User: The target is the hydrogenase 3 maturation endopeptidase HyCI from a candidate division WOR-3 bacterium.

Target sequence: MVLIIGVGNRDRGDDGIGSIIAESLIKEGFDNVLDCERIPENYLSKIIEQKPKKIIFIDAGDFGGKVGEIRVFKKEEWQNFKKFTFSTHTLPLNMLCSLIEKLINCEIHILGIQVKAIAFYQGLSEELKENLPKIIEQIKEFLKERKYGTYL

Starting minibinder: SRKRGRRDLRVFLRLVDILEKYFPPYREELEEIKEKFREQLARKEPRFTEEDISELYRIFLIVLFMAENGELDEEEFERYLDRIEKILREN

A model of the two together, with the target as the first chain:
């Protein structure tokens, strides 16, 4: 079972993108998606109980790409992330990933979306908003090609 | 809900077990913390707020990450233990 987890703070500009995408996928009928908003650690017991074989986190990132660019990070990469590579309001996401691995046997990927700005305002930057439909379709294609979800 | 809170408490017990591996001299103190978590599991309704649960997760994440990286000294660890114990006393 593959669990898809959106993480983001909608009150911090582009940092909301992961939560927004998770909500969109849920509304489209995906049944293996969790929107953790800004505090994914509060969902740890729910995640552990589901005993997923694979987790795909969707989160805002700054990896030097074009705004809206998608990049998937495997353990060999995300375990070496510097503090704040994937900035949320709370703790670095790789801390949570490391803890999950201690609690269950699970493969974890981070799907990063290149953002323009993480700031003290609500909503996505204009540039990311314009790209949002394309980003969602790219994520759906990624999930379908790898058989990482069930959707109608 | 009551069922969700019980799941969080069971996770906290597992996290303390992991922590004992990093801090063997503190085993007695950590076992006392586990017993307080077990007492909460035995109640019909755990008294932890969502804020308490969030704070506990944050403490465990920080402490285990710093311990794994060799970045946590005993004085810092004791301060985190005091924060956990305070939450437990208040509930």
């Amino acid at each position: 079972m593959v669990l898809i987890i959106g993480v983001g703070n909608r009150d911090r500009g582009d940092d909301g993108i992961g939560s927004i995408i998770a909500e969109s996928l849920i509304k489209e009928g995906f049944d293996n998606v969790l929107d953790c908003e800004r505090i994914p650690e509060n969902y740890l017991s729910k995640i552990i109980e589901q005993k997923p074989k694979k987790i795909i986190f969707i989160d805002a990132g700054d990896f030097g790409g074009k705004v809206g660019e998608i990049r998937v990070f495997k353990k060999e990469e995300w375990q070496n992330f510097k503090k704040f590579t994937f900035s949320t309001h709370t703790l670095p996401l790789n801390m949570l990933c490391s803890l999950i691995e201690k609690l269950i046997n699970c493969e974890i990927h981070i799907l990063g979306i290149q953002v323009k700005a993480i700031a003290f305002y609500q909503g996505l930057s204009e540039e990311l908003k314009e790209n949002l439909p394309k980003i969602i379709e790219q994520i759906k294609e990624f999930l379908k090609e790898r058989k990482y979800g069930t959707y109608l | 809900s009551r069922k969700r809170g019980r799941r969080d408490l069971r996770v906290f017990l597992r996290l303390v077990d992991i922590l004992e591996k990093y801090f063997p001299p503190y085993r007695e103190e950590l076992e006392e913390i586990k017993e307080k978590f077990r007492e909460q599991l035995a109640r019909k309704e755990p008294r932890f707020t969502e804020e308490d649960i969030s704070e506990l997760y944050r403490i465990f994440l920080i402490v285990l990450f710093m311990a794994e990286n060799g970045e946590l000294d005993e004085e810092e660890f004791e301060r985190y233990l005091d924060r956990i114990e305070k939450i437990l006393r208040e509930n």

Expert: Every structure and binding outcome here is a computer prediction, with nothing measured.

User: The first round makes R4T, R7T, D8L and Y57Q. Arg4 grazes target Ser45, Arg7 salt-bridges Glu49, Asp8 hydrogen-bonds to Ser45, and Tyr57 rests on Glu41, Asn42 and Leu44. What is your verdict?

Expert: Unfavourable; predicted binding falls sharply. Thr4 still grazes target Ser45, Thr7 hydrogen-bonds to Glu49, Leu8 lies against Ser45, and Gln57 bonds to Glu41's backbone. Losing a charge pair and the ring's packing may both matter.

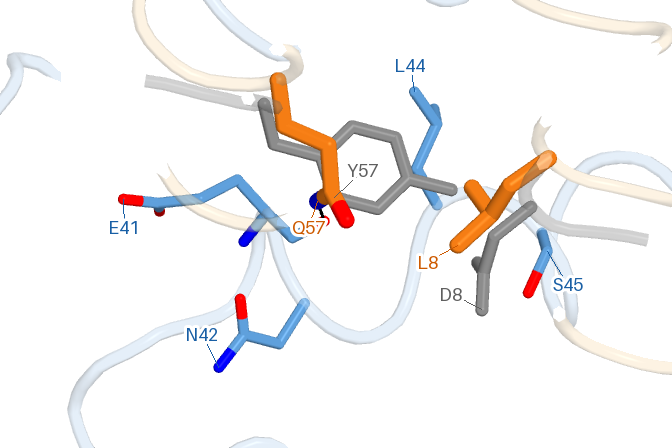
Y57Q and D8L near target Glu41, Asn42, Leu44 and Ser45, with old side chains gray, new ones orange and target residues blue. In every panel, a dashed line is a polar contact in that particular model; the text follows the consensus of the predictions, so the two can differ.

User: Next come L61I and F65S, in the binder's third helix. Leu61 touches target Glu41, Leu91, Met95, Leu96 and Leu99; Phe65 touches Met95. I claim this variant binds better. Agree?

Expert: Disagree; the prediction is about equal, so the starting design stays. Ile61 loses target Glu41 but keeps the hydrophobic partners, and Ser65 still reaches Met95. Preserving that greasy patch may be enough.

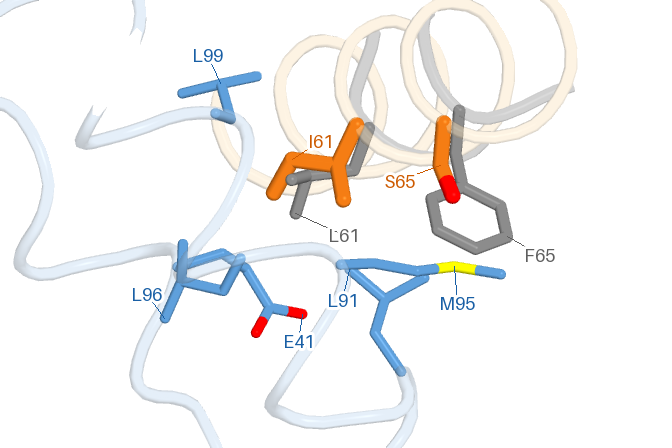
L61I and F65S beside target Leu91, Met95, Leu96 and Leu99.

User: Are F65L and E68H a help, a hindrance or neither? Phe65 sits on target Met95, and Glu68 pairs with Lys102.

Expert: A large hindrance, as modelled. Leu65 touches target Pro92 and Met95, while His68 turns to Met95. Histidine cannot supply a negative charge for Lys102, a plausible cost, though the edits aren't separated.

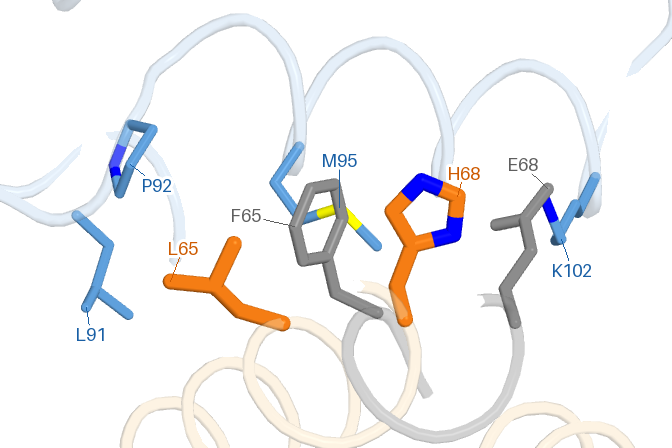
F65L and E68H with target Pro92, Met95 and Lys102.

User: Val11 touches target Ser45, Arg14 holds Leu103 by packing and a backbone hydrogen bond, Ser54 bonds to Asn42, and Leu64 brushes Leu99. True or false: V11H, R14F, S54H and L64I would boost affinity.

Expert: False; predicted affinity stays level, and they are dropped. His11 meets target Ile48 and Leu103, Phe14 keeps the Leu103 packing, His54 bonds to Asn42's backbone, and Ile64 reaches Lys102. New packing may offset arginine's lost hydrogen bond.

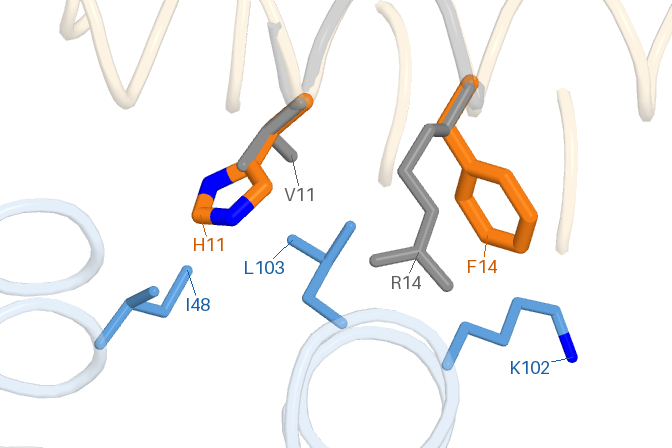
V11H and R14F near target Ile48, Lys102 and Leu103, with the old binder laid onto the new pose.

User: Glu28 has no lasting target contact, Arg58 pairs with target Glu41 and touches Leu91, Leu64 brushes Leu99, and Glu68 pairs with Lys102. True or false: E28D, R58K, L64V and E68D would outperform the running best.

Expert: True, the variant is predicted to outperform it and becomes the running best. Asp28 remains uninvolved, and Lys58 keeps only target Leu91. Val64 settles against Leu99 and Lys102, and Asp68 adds packing to its salt bridge. A closer fit around Lys102 may outweigh the lost Glu41 pairing.

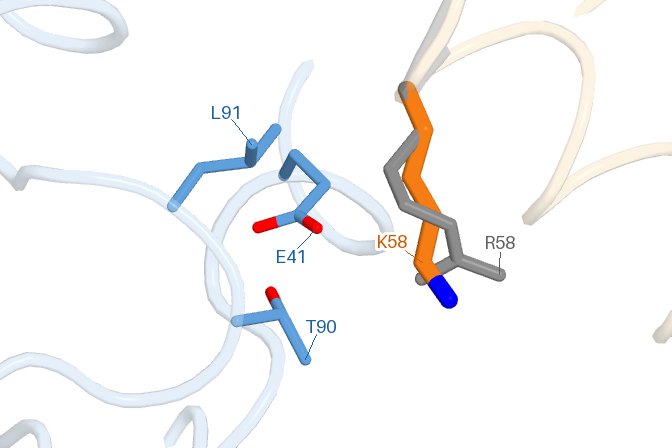
R58K beside target Glu41, Thr90 and Leu91.

User: What verdict would you give Y57R with F65S? Tyr57 covers target Glu41, Asn42 and Leu44, and Phe65 now touches Met95 and Ser98.

Expert: Unfavourable; computed binding drops a long way. Arg57 touches and hydrogen-bonds to target Asn42 alone, and Ser65 keeps only Met95. Binder Ser54 also loses its bond to Asn42. Removing both rings may thin the interface too much, without either edit being clearly responsible.

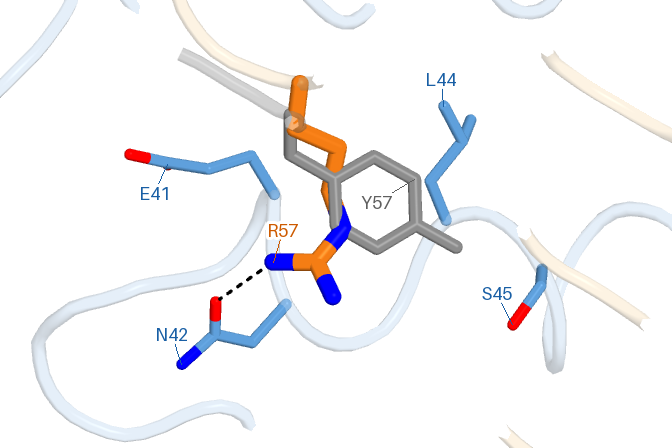
Y57R near target Glu41, Asn42, Leu44 and Ser45.

User: Tyr22 skims target Lys102, Ser54 bonds to Asn42, Tyr57 covers Glu41, Asn42 and Leu44, and Asp68 pairs with Lys102. My claim is that Y22L, S54A, Y57H and D68A make a better binder. Agree?

Expert: Disagree; it is predicted to bind far worse. Leu22 loses contact, the alanines only skim their old partners, and His57 keeps target Glu41 and Leu44. Alanine offers neither a side-chain hydrogen bond nor a charge, and the lost Lys102 pairing is again a suspect.

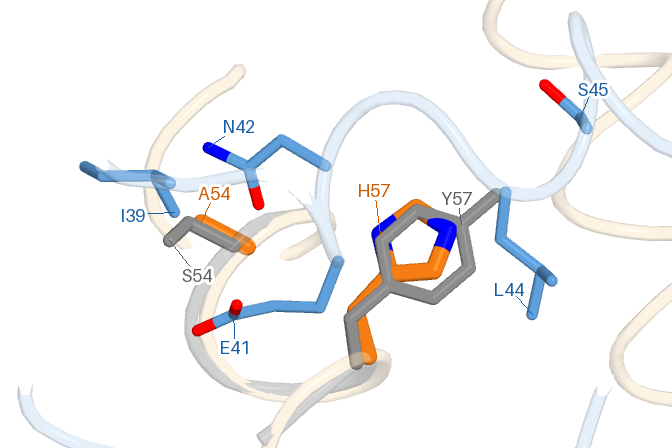
Y57H and S54A near target Glu41, Asn42 and Leu44.

User: Neither Glu20 nor Phe60 steadily touches the target. Would E20I with F60L help, hinder or do neither?

Expert: They hinder badly in the prediction. The new residues also stay off the target, yet binder Leu15 loses target Leu99, and Leu61 loses Met95 and Leu96. The effect seems indirect, perhaps through altered packing of the binder's own helices.

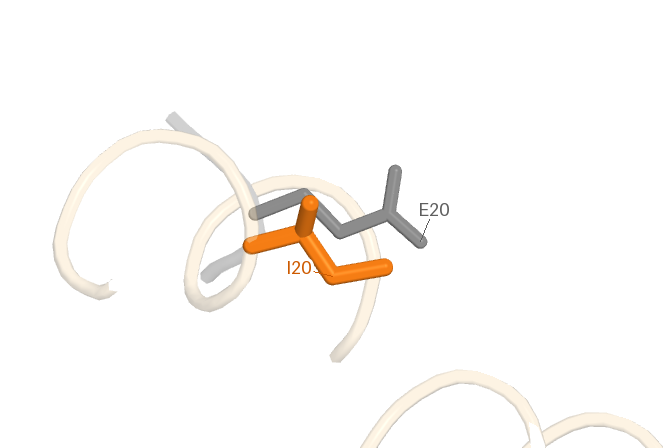
E20I, with no target residue close enough to draw.

User: Leu61 lies against target Glu41, Leu91, Met95, Leu96 and Leu99, while loop residue Asp73 has no steady partner there. True or false: L61I with D73T would raise affinity.

Expert: False; expected affinity is level, so the running best stands. Thr73 stays clear, and Ile61 again gives up only target Glu41. Isoleucine matches leucine in size and hydrophobicity, which probably explains the tolerance.

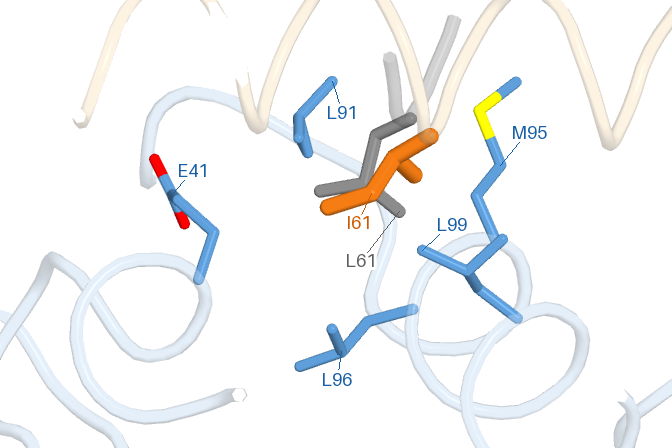
L61I among target Glu41, Leu91, Met95, Leu96 and Leu99.

User: Leu15, in the first helix, touches target Leu99 and Leu103; Tyr57 covers Glu41, Asn42 and Leu44. True or false: L15T with Y57R would beat the running best.

Expert: True, it is predicted to, and both edits carry forward. Thr15 only brushes its partners, but binder Ile18 gains target Lys102 and Leu103. Arg57 lies along Glu41 and Leu44, hydrogen-bonding to Asn42 and Glu41's backbone. Its long, polar-tipped chain seems to suit this mixed surface, although its earlier result with F65S shows that the accompanying edits matter.

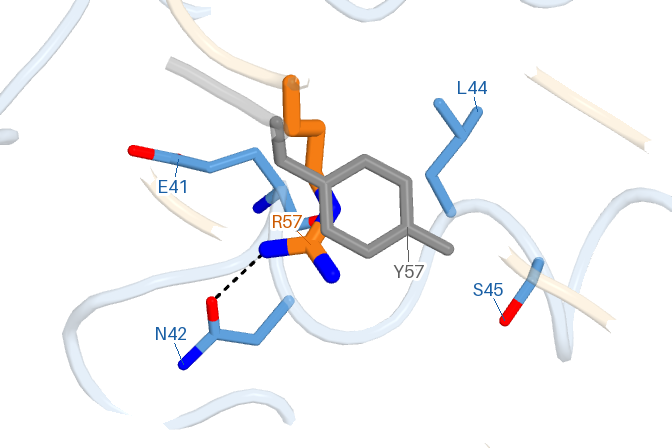
Y57R alongside target Glu41, Asn42, Leu44 and Ser45.

User: What is your verdict on K58R with F65S? Lys58 touches target Leu91, and Phe65 spans Asn94, Met95 and Ser98.

Expert: Unfavourable; modelled binding goes down. Arg58 keeps target Leu91 and adds a hydrogen bond to Thr90, but Ser65 reaches only Met95. That bond may not repay the surface lost with the ring.

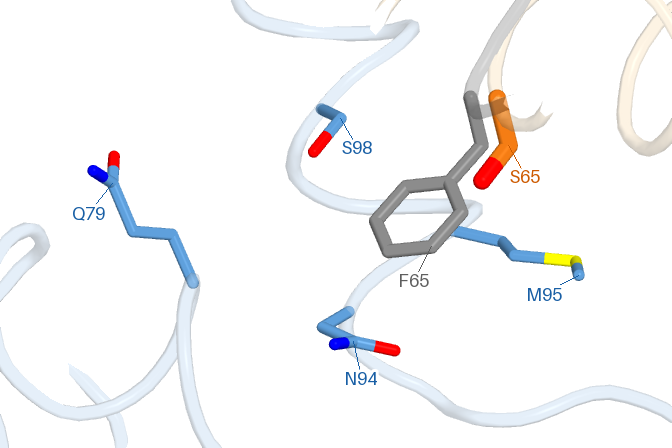
F65S near target Gln79, Asn94, Met95 and Ser98.

User: Arg7 pairs with target Glu49, Val11 touches Leu44, Ser45 and Ile48, Ile62 touches Leu91, and Phe65 spans Asn94, Met95 and Ser98. I claim R7Y, V11A, I62W and F65Q improve binding. Agree?

Expert: Disagree; predicted binding is much worse, and the placement is too uncertain to read contacts from. Losing a charge, shrinking a hydrophobic anchor, adding bulk and swapping a ring for an amide could each contribute.

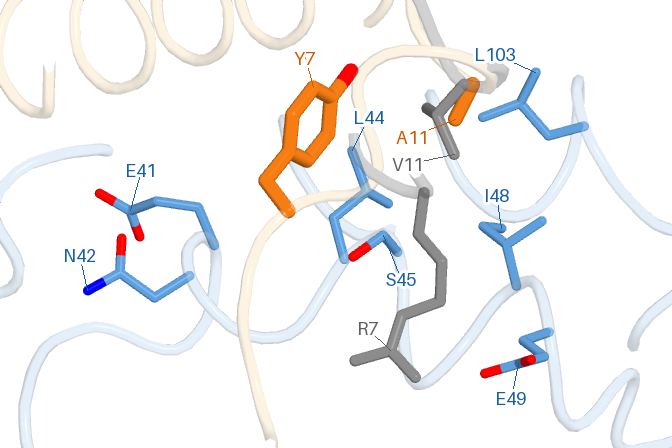
V11A and R7Y near target Leu44, Ser45, Ile48 and Glu49, with the variant laid onto the earlier design's pose.

User: Are K3Y and L61I a help, a hindrance or neither? Loop residue Lys3 has no steady target contact, and Leu61 touches target Glu41, Leu91, Leu96 and Leu99.

Expert: A predicted help, giving a new running best. Tyr3 stays off the target, Ile61 sits on target Leu91, Met95 and Leu96, and binder Arg57 shifts to Asn42 alone. The contacts don't clearly explain the gain, and variants with L61I only tied before, so it can't take sole credit.

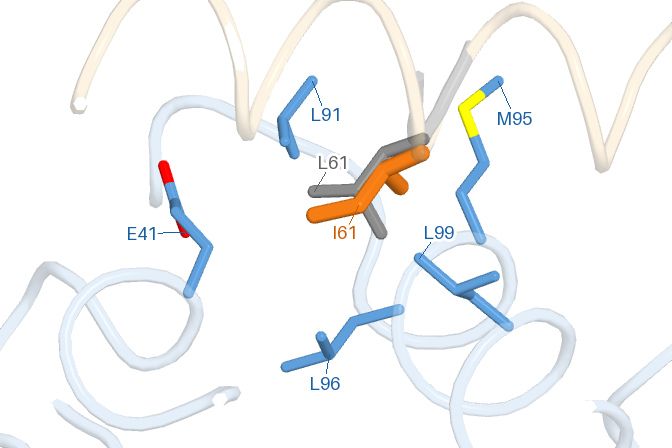
L61I beside target Leu91, Met95, Leu96 and Leu99.

User: Thr15 brushes target Leu99 and Leu103, and Ile61 sits on Leu91, Met95 and Leu96. True or false: T15Y with I61W would boost affinity.

Expert: False; computed affinity falls steeply, and no reliable binding arrangement emerges. Both positions face the target's hydrophobic patch, where large rings may crowd the surfaces apart.

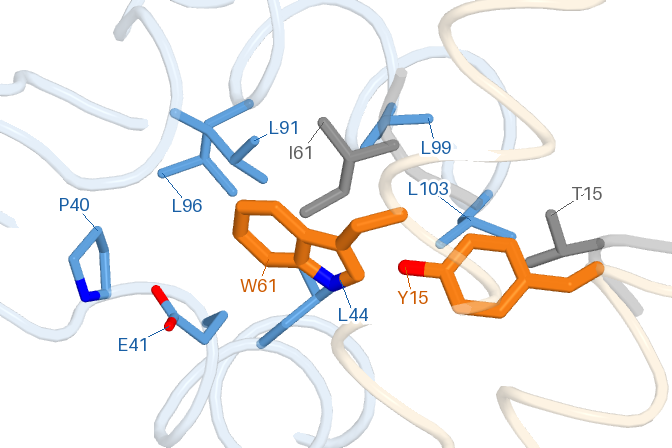
I61W and T15Y near target Leu91, Leu96, Leu99 and Leu103.

User: Ile62 touches target Leu91, and Asp68 both leans on and pairs with Lys102. True or false: I62F with D68E would outperform the running best.

Expert: False, the two are predicted to tie, so nothing changes. Phe62 trades target Leu91 for Met95, and Glu68 keeps both interactions with Lys102. Either acid seems able to serve that lysine.

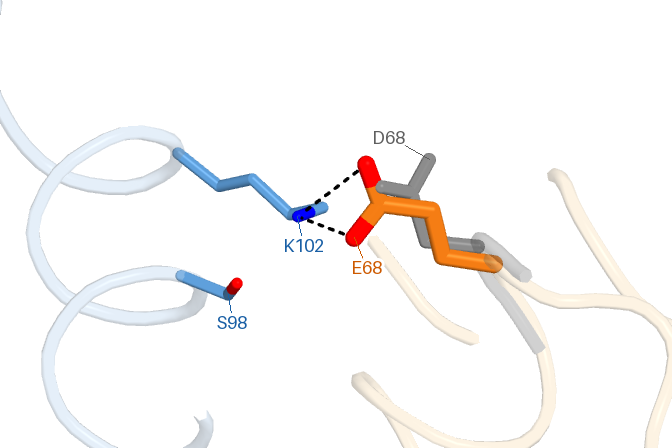
D68E beside target Ser98 and Lys102.

User: What verdict would you give R7L with F65Y? Arg7 touches and salt-bridges target Glu49, and Phe65 rests on Asn94 and Met95.

Expert: Neutral; predicted binding is flat, and the running best stays. Leu7 touches target Glu49 without a charge, and Tyr65 keeps Met95. This suggests the Glu49 salt bridge is dispensable here, and that tyrosine's ring can stand in for phenylalanine's.

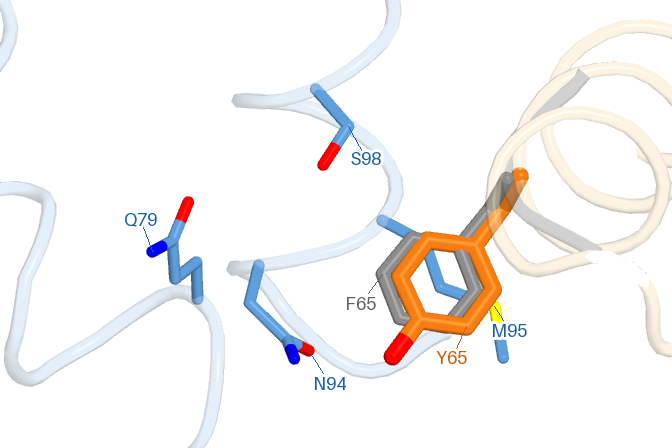
F65Y near target Asn94, Met95 and Ser98.

User: Arg57 touches and hydrogen-bonds to target Asn42, and Phe65 rests on Asn94 and Met95. I claim R57H with F65N binds better. Agree?

Expert: Disagree; the model has it binding worse. His57 moves to target Glu41 and Leu44, while Asn65 touches Met95 and bonds to its backbone. Binder Val11 also loses target Ile48, and Asp68 its packing on Lys102. The smaller side chains may loosen the overall fit.

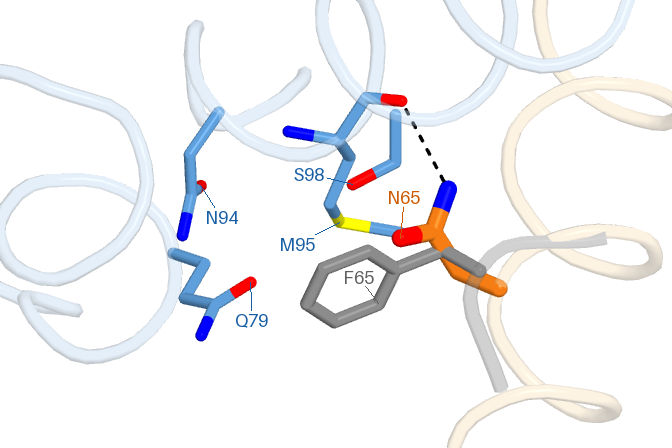
F65N near target Gln79, Asn94, Met95 and Ser98.

User: Arg7 pairs with target Glu49, Arg14 holds Leu103, Arg57 bonds to Asn42, and Ile61 sits on Leu91, Met95 and Leu96. Would R7Y, R14E, R57E and I61E help, hinder or do neither?

Expert: They are a large predicted hindrance, leaving no trustworthy picture of the complex. Glu61 would bury a charge among hydrophobic residues, and Glu57 would sit near the target's Glu41, so desolvation and repulsion are plausible causes.

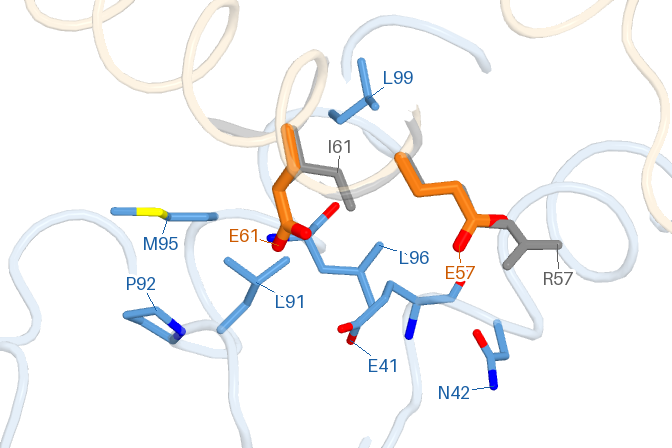
I61E and R57E near target Glu41, Asn42, Leu91, Met95 and Leu96, with the variant laid onto the earlier design's pose.

User: Which design is best overall?

Expert: The one carrying K3Y, L15T, E28D, Y57R, R58K, L61I, L64V and E68D. It has a confidently modelled interface and is predicted to bind far better than the start.

Final sequence: SRYRGRRDLRVFLRTVDILEKYFPPYRDELEEIKEKFREQLARKEPRFTEEDISELRKIFIIVVFMADNGELDEEEFERYLDRIEKILREN

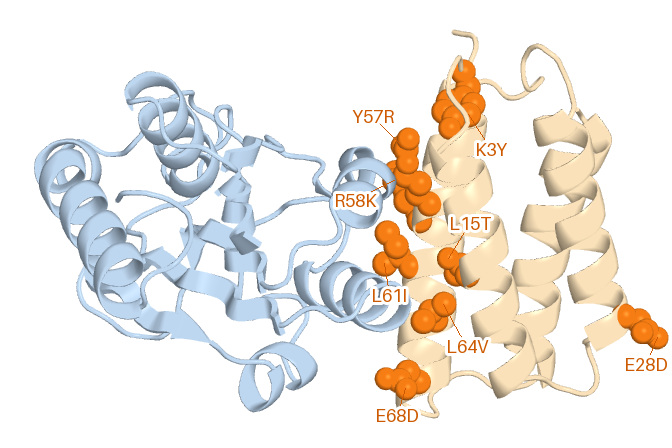
The final complex, with the target pale blue, the binder pale orange and side chains that differ from the start as orange spheres.

User: What does this target want from a binder?

Expert: The predictions favor medium-sized hydrophobic side chains against target Leu91, Met95, Leu96 and Leu99: leucine or isoleucine at binder position 61, supported by Ile62, Val64 and Lys58's hydrocarbon stem. They favor an acid at binder position 68 for target Lys102, and generally an aromatic ring at 65 over Met95, though serine there tied once. Binder position 57 suits tyrosine or, depending on the other edits, arginine, facing target Asn42.

On the binder's first helix, Val11 covers target Leu44, Ser45 and Ile48, Asp8 bonds to Ser45, and Arg14 and Ile18 meet Leu103. Binder Arg7's pairing with target Glu49 looks optional.

Since the edits came in groups, the warnings are inferences. The predictions argue against large rings at binder positions 15 and 61 together, acids at 57 and 61, removing the acid at 68, and assuming that residues away from the interface can be changed freely.